Nanobody design against a bacterial single-stranded DNA-binding protein

The target, single-stranded DNA-binding protein from Gammaproteobacteria: MAQRGVNKVILIGTLGQDPEIRYIPNGGAVGRLSIATNESWRDKQTGQQKEQTEWHKVVLFGKLAEIASEYLRKGSQVGTVANSR

The starting nanobody, numbered sequentially rather than by an antibody scheme: QVQLVESGGGSVQAGGSLRLSCAASGSISSIYLMAWFRQAPGKGREGVAVINSNQYYADAVKGRFTISQDNAKNTLYLQMNSLKPEDTAMYYCAALSLSNGLFVLHHPKFYDYWGQGTQVTVSS

Backbone model:
Amino acid sequence: MAQRGVNKVILIGTLGQDPEIRYIPNGGAVGRLSIATNESWRDKQTGQQKEQTEWHKVVLFGKLAEIASEYLRKGSQVGTVANSR
Amino acid sequence: QVQLVESGGGSVQAGGSLRLSCAASGSISSIYLMAWFRQAPGKGREGVAVINSNQYYADAVKGRFTISQDNAKNTLYLQMNSLKPEDTAMYYCAALSLSNGLFVLHHPKFYDYWGQGTQVTVSS
């Protein structure tokens, strides 16, 4: 398994709203996603389970934007791969 | 090239349990995540469970099914408890190596490698 030495980051979360898709004048698609990720932990003071939601804005271009328009909607569980740039 | 081979299917009465296995071989170091899908007669292939560092389940199986893997044996598992007739389907192992940018965890279009499937039949 290639668990060590991986230089790519996978963001996996839930879409908060339908993708926003726009087309630029030369026909290319641009999509915007709002992706929620959840973290949870146990509060040492209370012993209760705590939860925090982080929101990520992801911009997609071209074919990826078209795929998002076709396959994603609010509530979809989605993954996106971020390369180290 | 990745090859996936499922086993462990069979017939069981409602309320029973089965454990499915999926042996992976080949270029498995490139796999980012693995999943179980199922297809009932007359229906499309639907996601059941996905694993990488975390586990993700379809609502219909939460609390009843557990996905896991044994990296030393390159084997994916699906423990299915409290089985219902609605769980009757051909179960497929799937793997996603590295996709360019975007995938939907429970949609079969985004997975690169598939096994041939193993039948699970749950009688009432």
């Amino acid at each position: 398994m290639a668990q060590r030495g991986v230089n790519k980051v996978i963001l996996i979360g839930t879409l908060g709203q339908d993708p926003e898709i726009r087309y630029i004048p030369n026909g290319g698609a641009v999509g915007r996603l709002s992706i929620a990720t959840n973290e949870s932990w146990r509060d040492k003071q209370t012993g209760q389970q705590k939860e925090q939601t982080e929101w990520h804005k992801v911009v997609l271009f071209g074919k990826l934007a078209e795929i998002a328009s076709e396959y994603l909607r609010k509530g979809s569980q989605v993954g996106t791969v971020a390369n180290s740039r | 090239q990745v090859q996936l081979v499922e086993s462990g299917g069979g017939s069981v009465q409602a309320g029973g349990s089965l454990r499915l296995s999926c042996a992976a071989s080949g270029s498995i170091s490139s796999i980012y995540l693995m999943a179980w899908f199922r297809q009932a007669p007359g229906k499309g292939r639907e996601g059941v469970a996905v694993i990488n560092s975390n586990q993700y389940y379809a609502d219909a199986v939460k609390g009843r099914f557990t996905i896991s893997q044994d990296n030393a044996k390159n084997t994916l598992y699906l423990q299915m408890n409290s089985l219902k007739p609605e769980d009757t389907a051909m179960y497929y192992c799937a793997a996603l190596s590295l996709s360019n940018g975007l995938f939907v965890l429970h949609h079969p279009k985004f997975y690169d490698y598939w096994g041939q499937g193993t039948q699970v039949t749950v009688s009432s």

Every structure and outcome here came from a computer model of the interface, and none was measured in a laboratory.

Design 1. The mutation L33R was made in CDR1 of the starting nanobody, which served as the first reference. The binder's Leu33 had only grazed the target's Ile12. Predicted affinity was far lower, and the mutation was dropped. The model could not place this binder with confidence. A long, charged side chain may have been hard to accommodate beside the nonpolar isoleucine, or may have disturbed the nanobody itself.

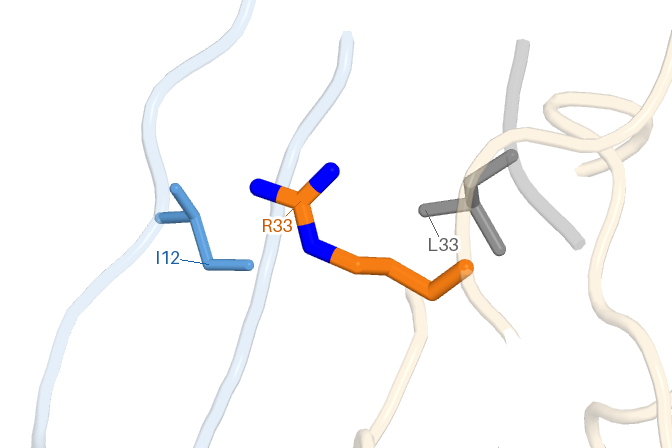
L33R near the target's Ile12, with the old side chain in gray, the new one in orange and target residues in blue. The close-ups each come from a single predicted structure, whose polar contacts are dashed; the text goes by what most predictions agree on, which may be fewer bonds.

Design 2. L105N altered a CDR3 leucine that lay against the target's Ile12, Gln77 and Val78 and shared a backbone hydrogen bond with Gln77. The change was expected to reduce affinity greatly and was not kept. No reliable binding position emerged. Asparagine is close to leucine in size but polar, so the leucine's nonpolar fit against the target's strands probably mattered.

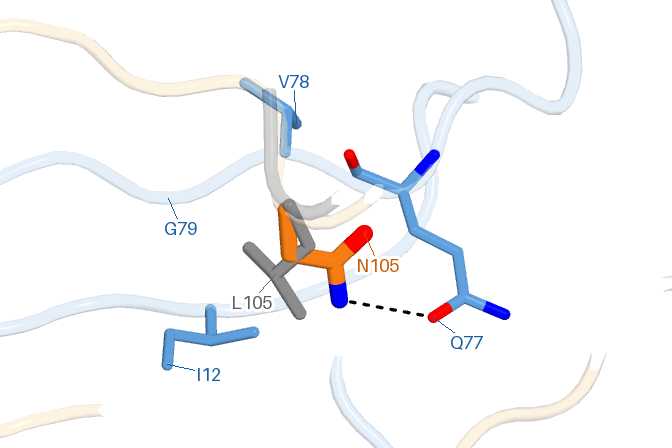
L105N with the target's Ile12, Gln77, Val78 and Gly79.

Design 3. G101L added a side chain to a CDR3 glycine whose backbone was hydrogen-bonded to the target's Thr80 and Val81. Predicted affinity was higher, and this design became the reference. Leu101 kept those bonds and also nestled against the target's Leu64 and Val81, although the binder's Leu102 lost touch with Val78. The gain likely came from covering nonpolar surface between the target's helix and strand that glycine could not reach.

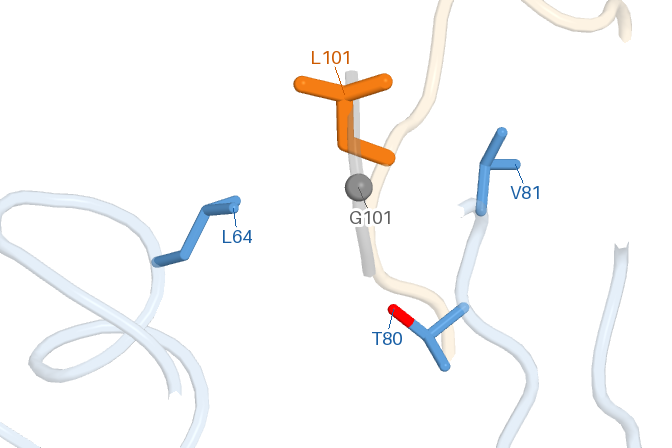
G101L with the target's Leu64, Thr80 and Val81.

Design 4. In CDR2, Y56F removed the hydroxyl from a tyrosine that rested on the target's Ile12. Predicted affinity was essentially unchanged, so the reference kept its tyrosine. Phe56 still met Ile12 and also reached the target's Gln77. The hydroxyl apparently contributed little, and the added contact brought no evident benefit.

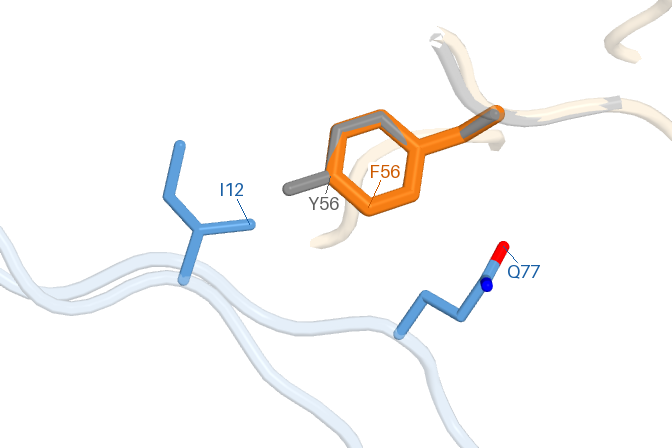
Y56F with the target's Ile12 and Gln77.

Design 5. Y32R in CDR1 was combined with N52H and Y56W in CDR2. In the reference, Tyr32 had touched the target's Ile10 and Ile12, Asn52 had brushed Ile12, and Tyr56 had leaned on Ile12. Together the mutations were expected to enhance affinity, and all three entered the reference. Arg32 stayed on Ile10, His52 made firmer contact with Ile12, and Trp56 lay against the target's Gln77. Meanwhile the binder's Leu105 left Val78, and its His106 lost a hydrogen bond to Gln77. The new side chains may have covered these strands better, but this comparison could not assign credit to any one of them.

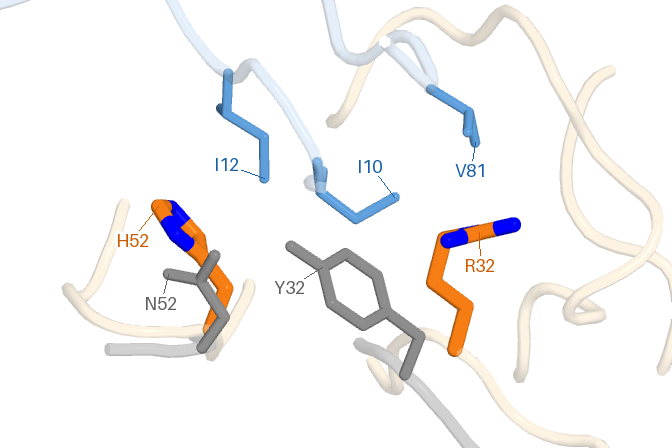
Y32R and N52H with the target's Ile10, Ile12 and Val81.

Design 6. L105D introduced a negative charge where the binder's leucine touched the target's Ile12 and Gln77 and paired with the Gln77 backbone. Predicted affinity fell sharply, and Leu105 was retained. The model found no convincing arrangement for the complex. Burying a carboxylate beside isoleucine strips away its water with little in return, which may have compounded the loss of the leucine's fit.

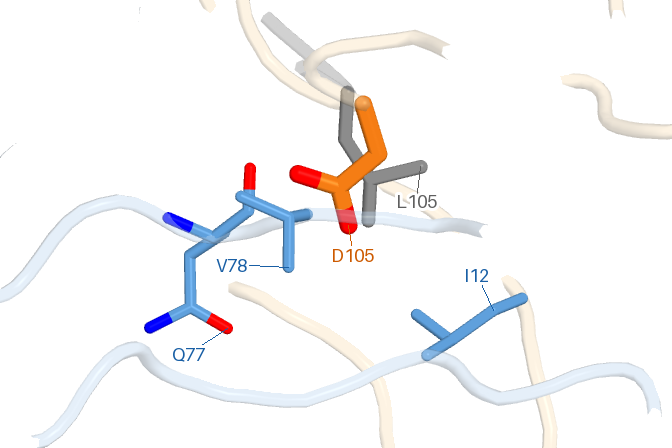
L105D with the target's Ile12, Gln77 and Val78.

Design 7. R32K exchanged one positive side chain for another at the CDR1 position resting on the target's Ile10. This was expected to reduce affinity severely, so arginine stayed. The lysine variant could not be positioned reliably. Charge alone was evidently not enough. Arginine's longer reach or flat guanidinium group may have mattered, though its contact with Ile10 did not explain so large an effect.

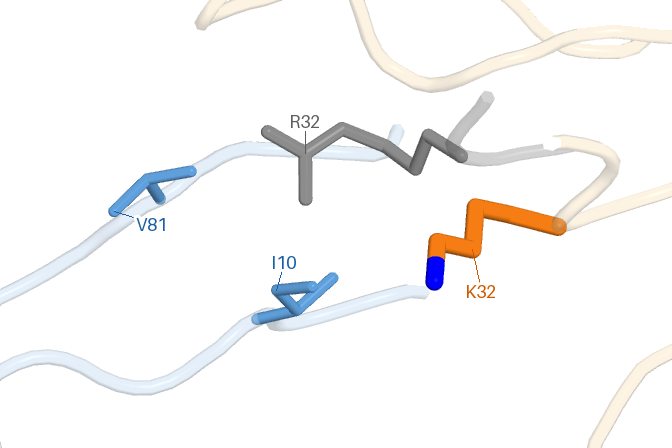
R32K with the target's Ile10 and Val81.

Design 8. L105F placed an aromatic ring at the binder position where leucine met the target's Ile12 and Gln77. Predicted affinity was much lower, and the reference stood. Yet Phe105 preserved those contacts and the backbone bond to Gln77, and it reached Val78 as well. The contacts did not account for the loss. One possibility was that the site suited leucine's branched shape better than a larger, rigid ring.

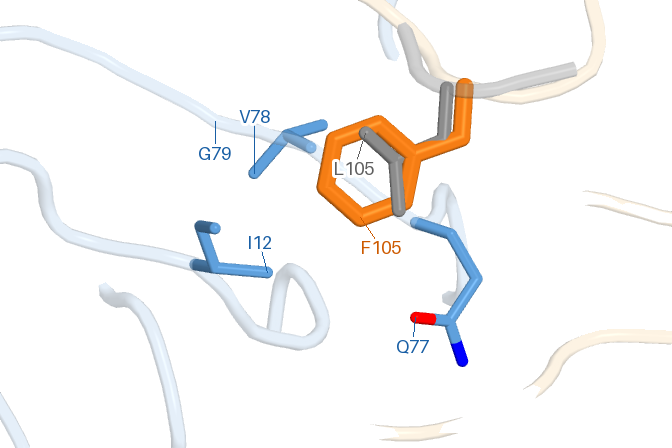
L105F with the target's Ile12, Gln77, Val78 and Gly79.

Design 9. H52N, N100Q and L101G were made together. The binder's His52 had touched the target's Ile12, while Asn100 in CDR3 had no lasting target contact. Leu101 had lain against Leu64 and Val81, with its backbone bonded to Thr80 and Val81. The combination was expected to reduce affinity greatly and was discarded. No dependable model of the complex resulted. Losing the packing at position 52 or 101 was a plausible cause, but this design alone could not separate the mutations.

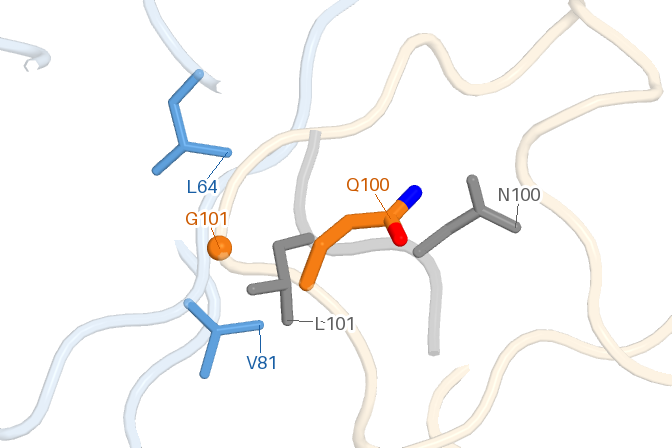
L101G and N100Q with the target's Leu64 and Val81.

Design 10. F110Y added a hydroxyl to a CDR3 phenylalanine that sat against Ile67 and Tyr71 on the target's helix. The result was a far lower predicted affinity, and Phe110 remained. The binder's placement became uncertain. The ring may have occupied a snug, water-poor space with neither room nor a hydrogen-bond partner for a hydroxyl.

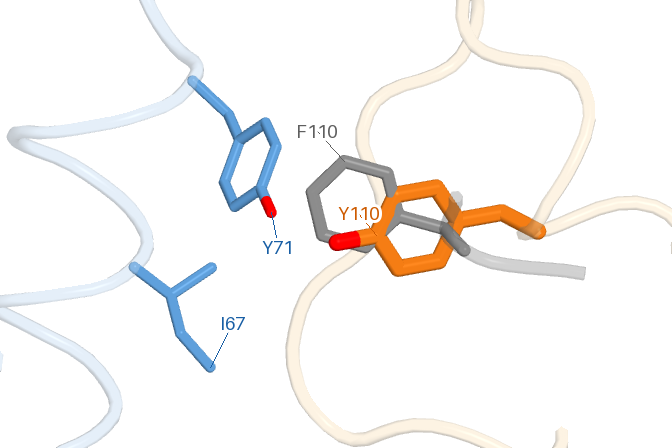
F110Y with the target's Ile67 and Tyr71.

Design 11. N100Q, this time alone, lengthened a CDR3 side chain that made no consistent contact with the target. Predicted affinity rose, and the mutation was carried into the reference. Gln100 made no consistent contact either, so the contacts offered no explanation. An indirect effect on the loop's shape was possible.

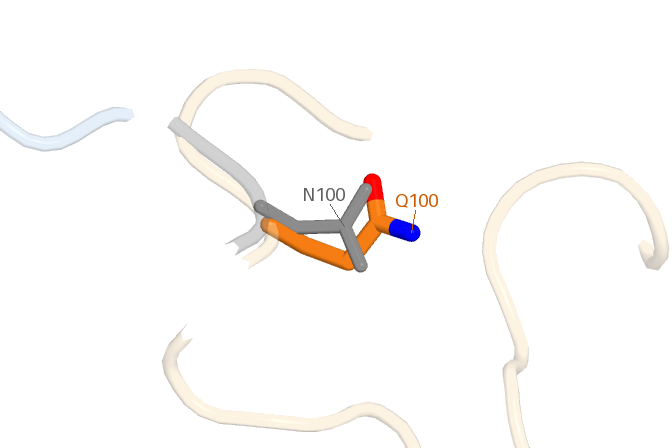
N100Q, with no target residue close enough to be drawn.

Design 12. L101G was made alone in the updated reference, removing the binder side chain that covered the target's Leu64 and Val81. It was expected to reduce affinity by a wide margin, and leucine was kept. The model no longer settled on a trustworthy complex. This mutation might therefore have been enough to explain design 9. Glycine had been workable in the starting nanobody, so the later interface seemed to depend more on the leucine's packing or on its less flexible backbone.

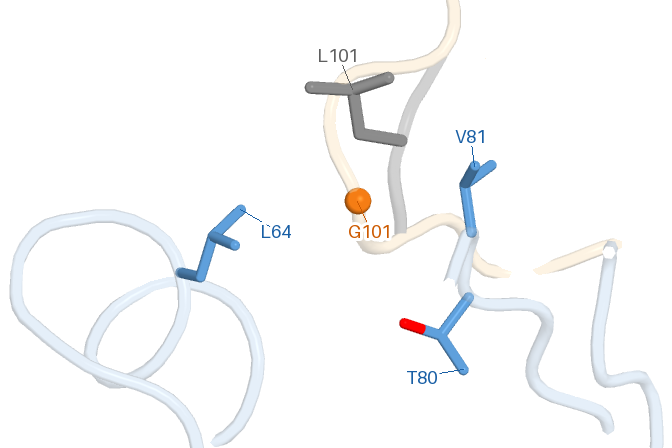
L101G with the target's Leu64, Thr80 and Val81.

Design 13. R32Y restored the original CDR1 tyrosine in place of the arginine on the target's Ile10. Predicted affinity dropped steeply, and the reference was unchanged. Tyr32 touched both Ile10 and Ile12, and the binder's Leu98 also reached Ile10, but Leu105 lost its hold on Ile12. The ring may have shifted the way CDR3 sat on the strands. Together with design 7, this suggested that arginine in particular suited this version of the binder.

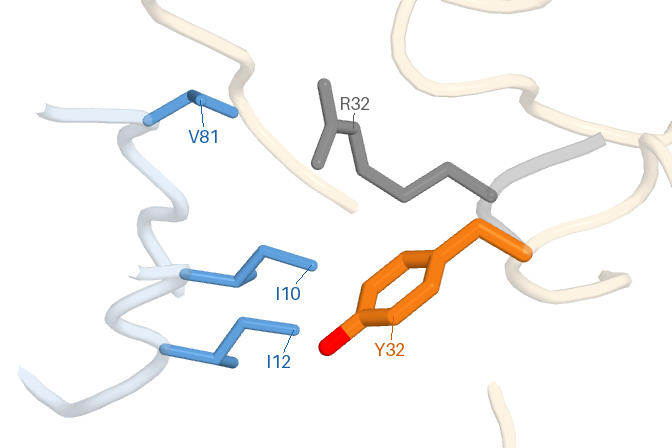
R32Y with the target's Ile10, Ile12 and Val81.

Design 14. L102F enlarged a CDR3 leucine that sat among the target's Leu60, Leu64, Ile67 and Ala68. The mutation was expected to reduce affinity substantially and was set aside. Phe102 kept those partners and added Val78 and Thr80, while the binder's Phe103 gained Ile12. However, Leu101 lost both its contact with Leu64 and its hydrogen bond to Thr80, and Val104 came away from the target's Tyr71. The ring probably overfilled the hollow and displaced its neighbors in the loop.

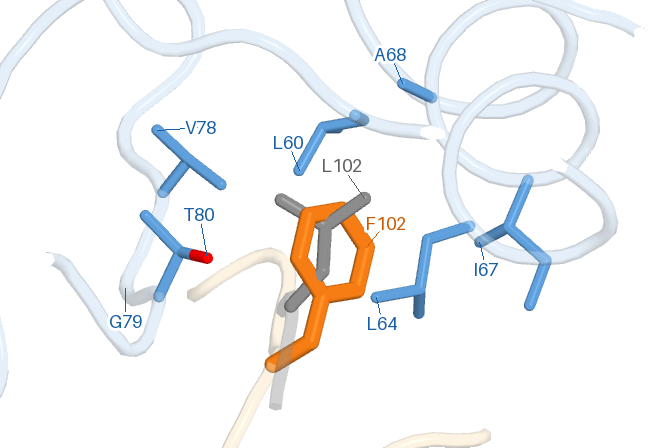
L102F with the target's Leu60, Leu64, Ile67, Ala68, Val78, Gly79 and Thr80.

Design 15. L105S put a small polar residue in place of the binder's leucine on the target's Ile12 and Gln77. Predicted affinity was far below that of the reference, which kept Leu105. Serine retained the backbone pairing with Gln77 and formed a further hydrogen bond to it, but no longer reached Ile12. The binder's Phe103 picked up Ile12, and Leu101 slipped off the target's Leu64. The new bond apparently could not replace the leucine's nonpolar bulk.

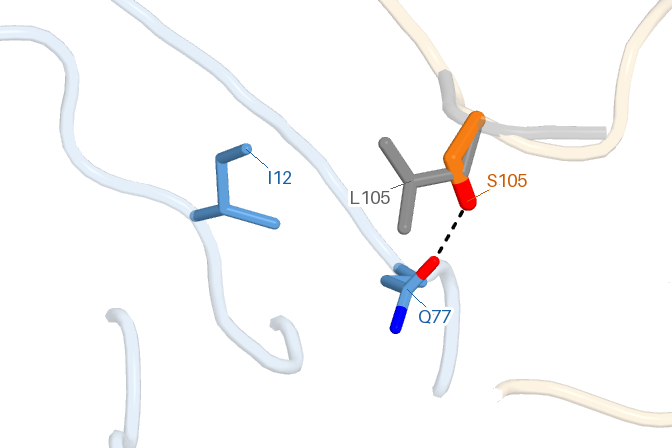
L105S with the target's Ile12 and Gln77.

Design 16. W56H shrank the CDR2 ring that lay against the target's Gln77. Affinity was expected to stay about the same, and tryptophan remained in the reference. His56 formed a hydrogen bond to Gln77, as did the binder's His106, while Leu101 lost its side-chain contact with the target's Val81. These changes may have balanced out. As in design 4, position 56 seemed tolerant of different rings.

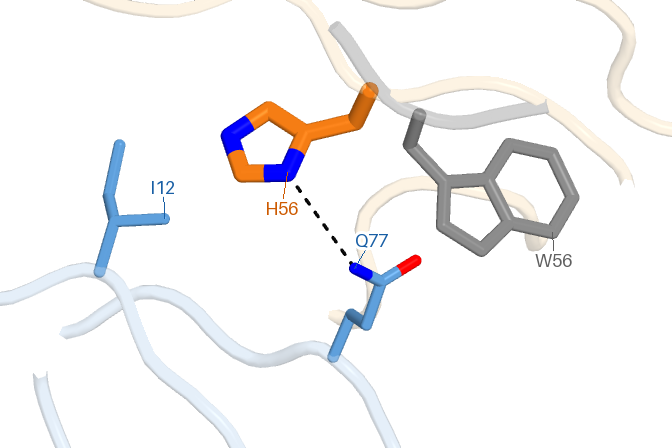
W56H with the target's Ile12 and Gln77.

Design 17. F103N replaced a CDR3 phenylalanine that lay over the target's Gly79 and was hydrogen-bonded to it backbone to backbone. Predicted affinity was lower, so the mutation was not adopted. Asn103 held these contacts and added a side-chain bond to the Gly79 backbone. Elsewhere in the binder, His52 bonded to Gln77 and Leu98 met Ile12 and Gly79, but Leu105 left Ile12. Glycine leaves a strand's surface open, and a broad ring probably covered it better than a small amide could.

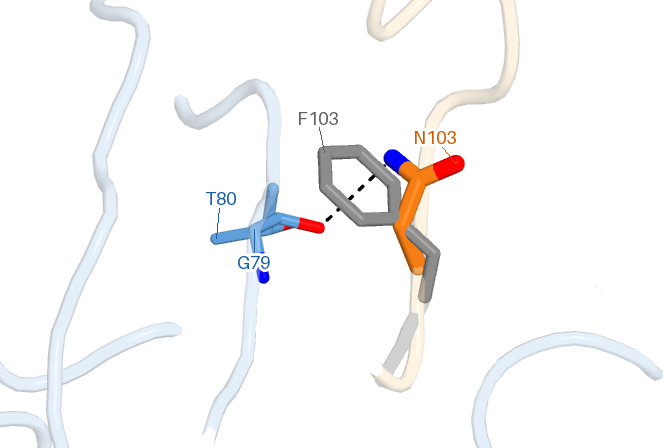
F103N with the target's Gly79 and Thr80.

Design 18. L105R brought a long, positive side chain to the binder position where leucine contacted the target's Ile12 and Gln77. A large fall in predicted affinity followed, and leucine was again retained. Arg105 still touched Ile12 and kept the backbone bond, but no longer packed against Gln77. The binder's Trp56 also lost Gln77, and Val104 lost the target's Tyr71. Taken with the other substitutions here, this pointed to a site that needed both leucine's shape and its nonpolar character.

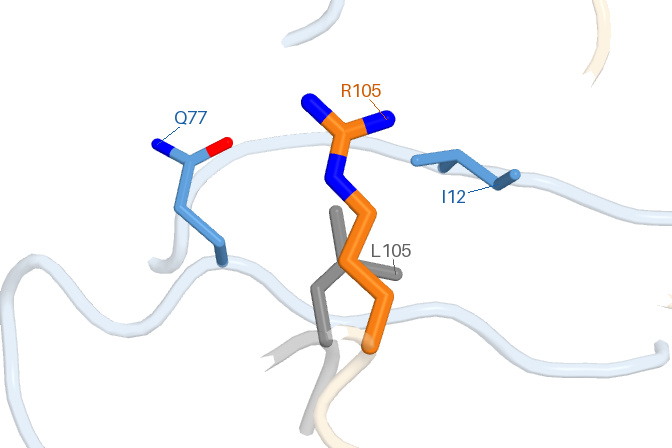
L105R with the target's Ile12 and Gln77.

Design 19. L101I moved the branch point of the CDR3 side chain lying against the target's Leu64 and Val81. Predicted affinity hardly differed, and the reference kept leucine. Ile101 reproduced both contacts, along with the backbone hydrogen bonds to Thr80 and Val81. This patch appeared to reward a medium-sized aliphatic group without being strict about its branching.

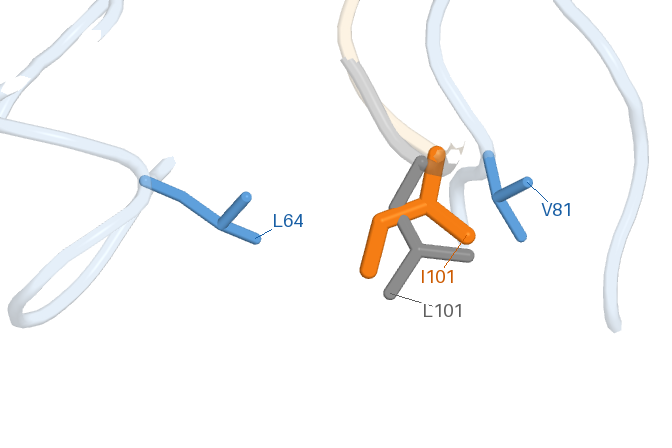
L101I with the target's Leu64 and Val81.

The best design overall was design 11, which carried Y32R, N52H, Y56W, N100Q and G101L. Its predicted affinity was far higher than that of the starting nanobody, although the modelled interface was only moderately confident.

The final sequence: QVQLVESGGGSVQAGGSLRLSCAASGSISSIRLMAWFRQAPGKGREGVAVIHSNQWYADAVKGRFTISQDNAKNTLYLQMNSLKPEDTAMYYCAALSLSQLLFVLHHPKFYDYWGQGTQVTVSS

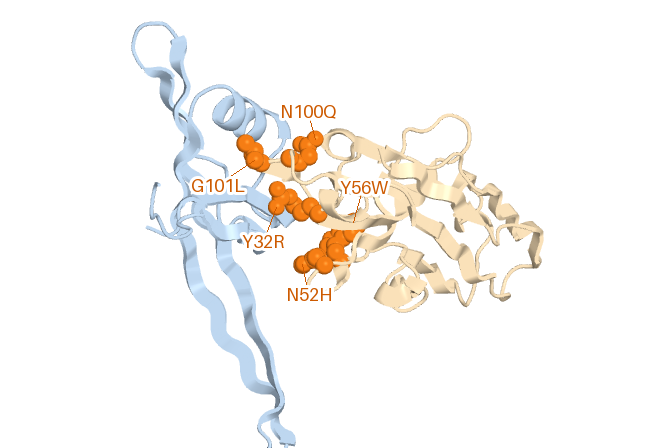
The whole final complex, with the target in pale blue, the binder in pale orange and the side chains that differ from the start as orange spheres.

For this target, the predictions favored a CDR3 that paired with an exposed strand and covered the nonpolar surface around it. The backbones of binder residues 101, 103 and 105 bonded to the target's Val81, Gly79 and Gln77, respectively. Among the side chains, the preferred choices were leucine or isoleucine at 101 against Leu64 and Val81, leucine at 102 between strand and helix, phenylalanine at 103 over Gly79, and leucine at 105 against Ile12 and Gln77. Phenylalanine was favored at 110, against the target's Ile67 and Tyr71. The binder's Val104, His107 and Lys109 also touched Tyr71, but were never varied.

Outside CDR3, the predictions favored arginine at binder position 32, over the target's Ile10, once the other mutations were in place. His52 covered Ile12, though its own contribution was never isolated, and position 56 accepted several aromatic side chains. Back in CDR3, glutamine was preferred to asparagine at 100 without any steady target contact.

The predictions argued against polar or charged residues at 105, larger rings in place of the leucines at 102 and 105, glycine at 101, asparagine at 103, a hydroxyl at 110 and arginine at 33. Extra contacts or hydrogen bonds often came with lower predicted affinity, so the most promising side chains were those that fitted their own site without disturbing their neighbors.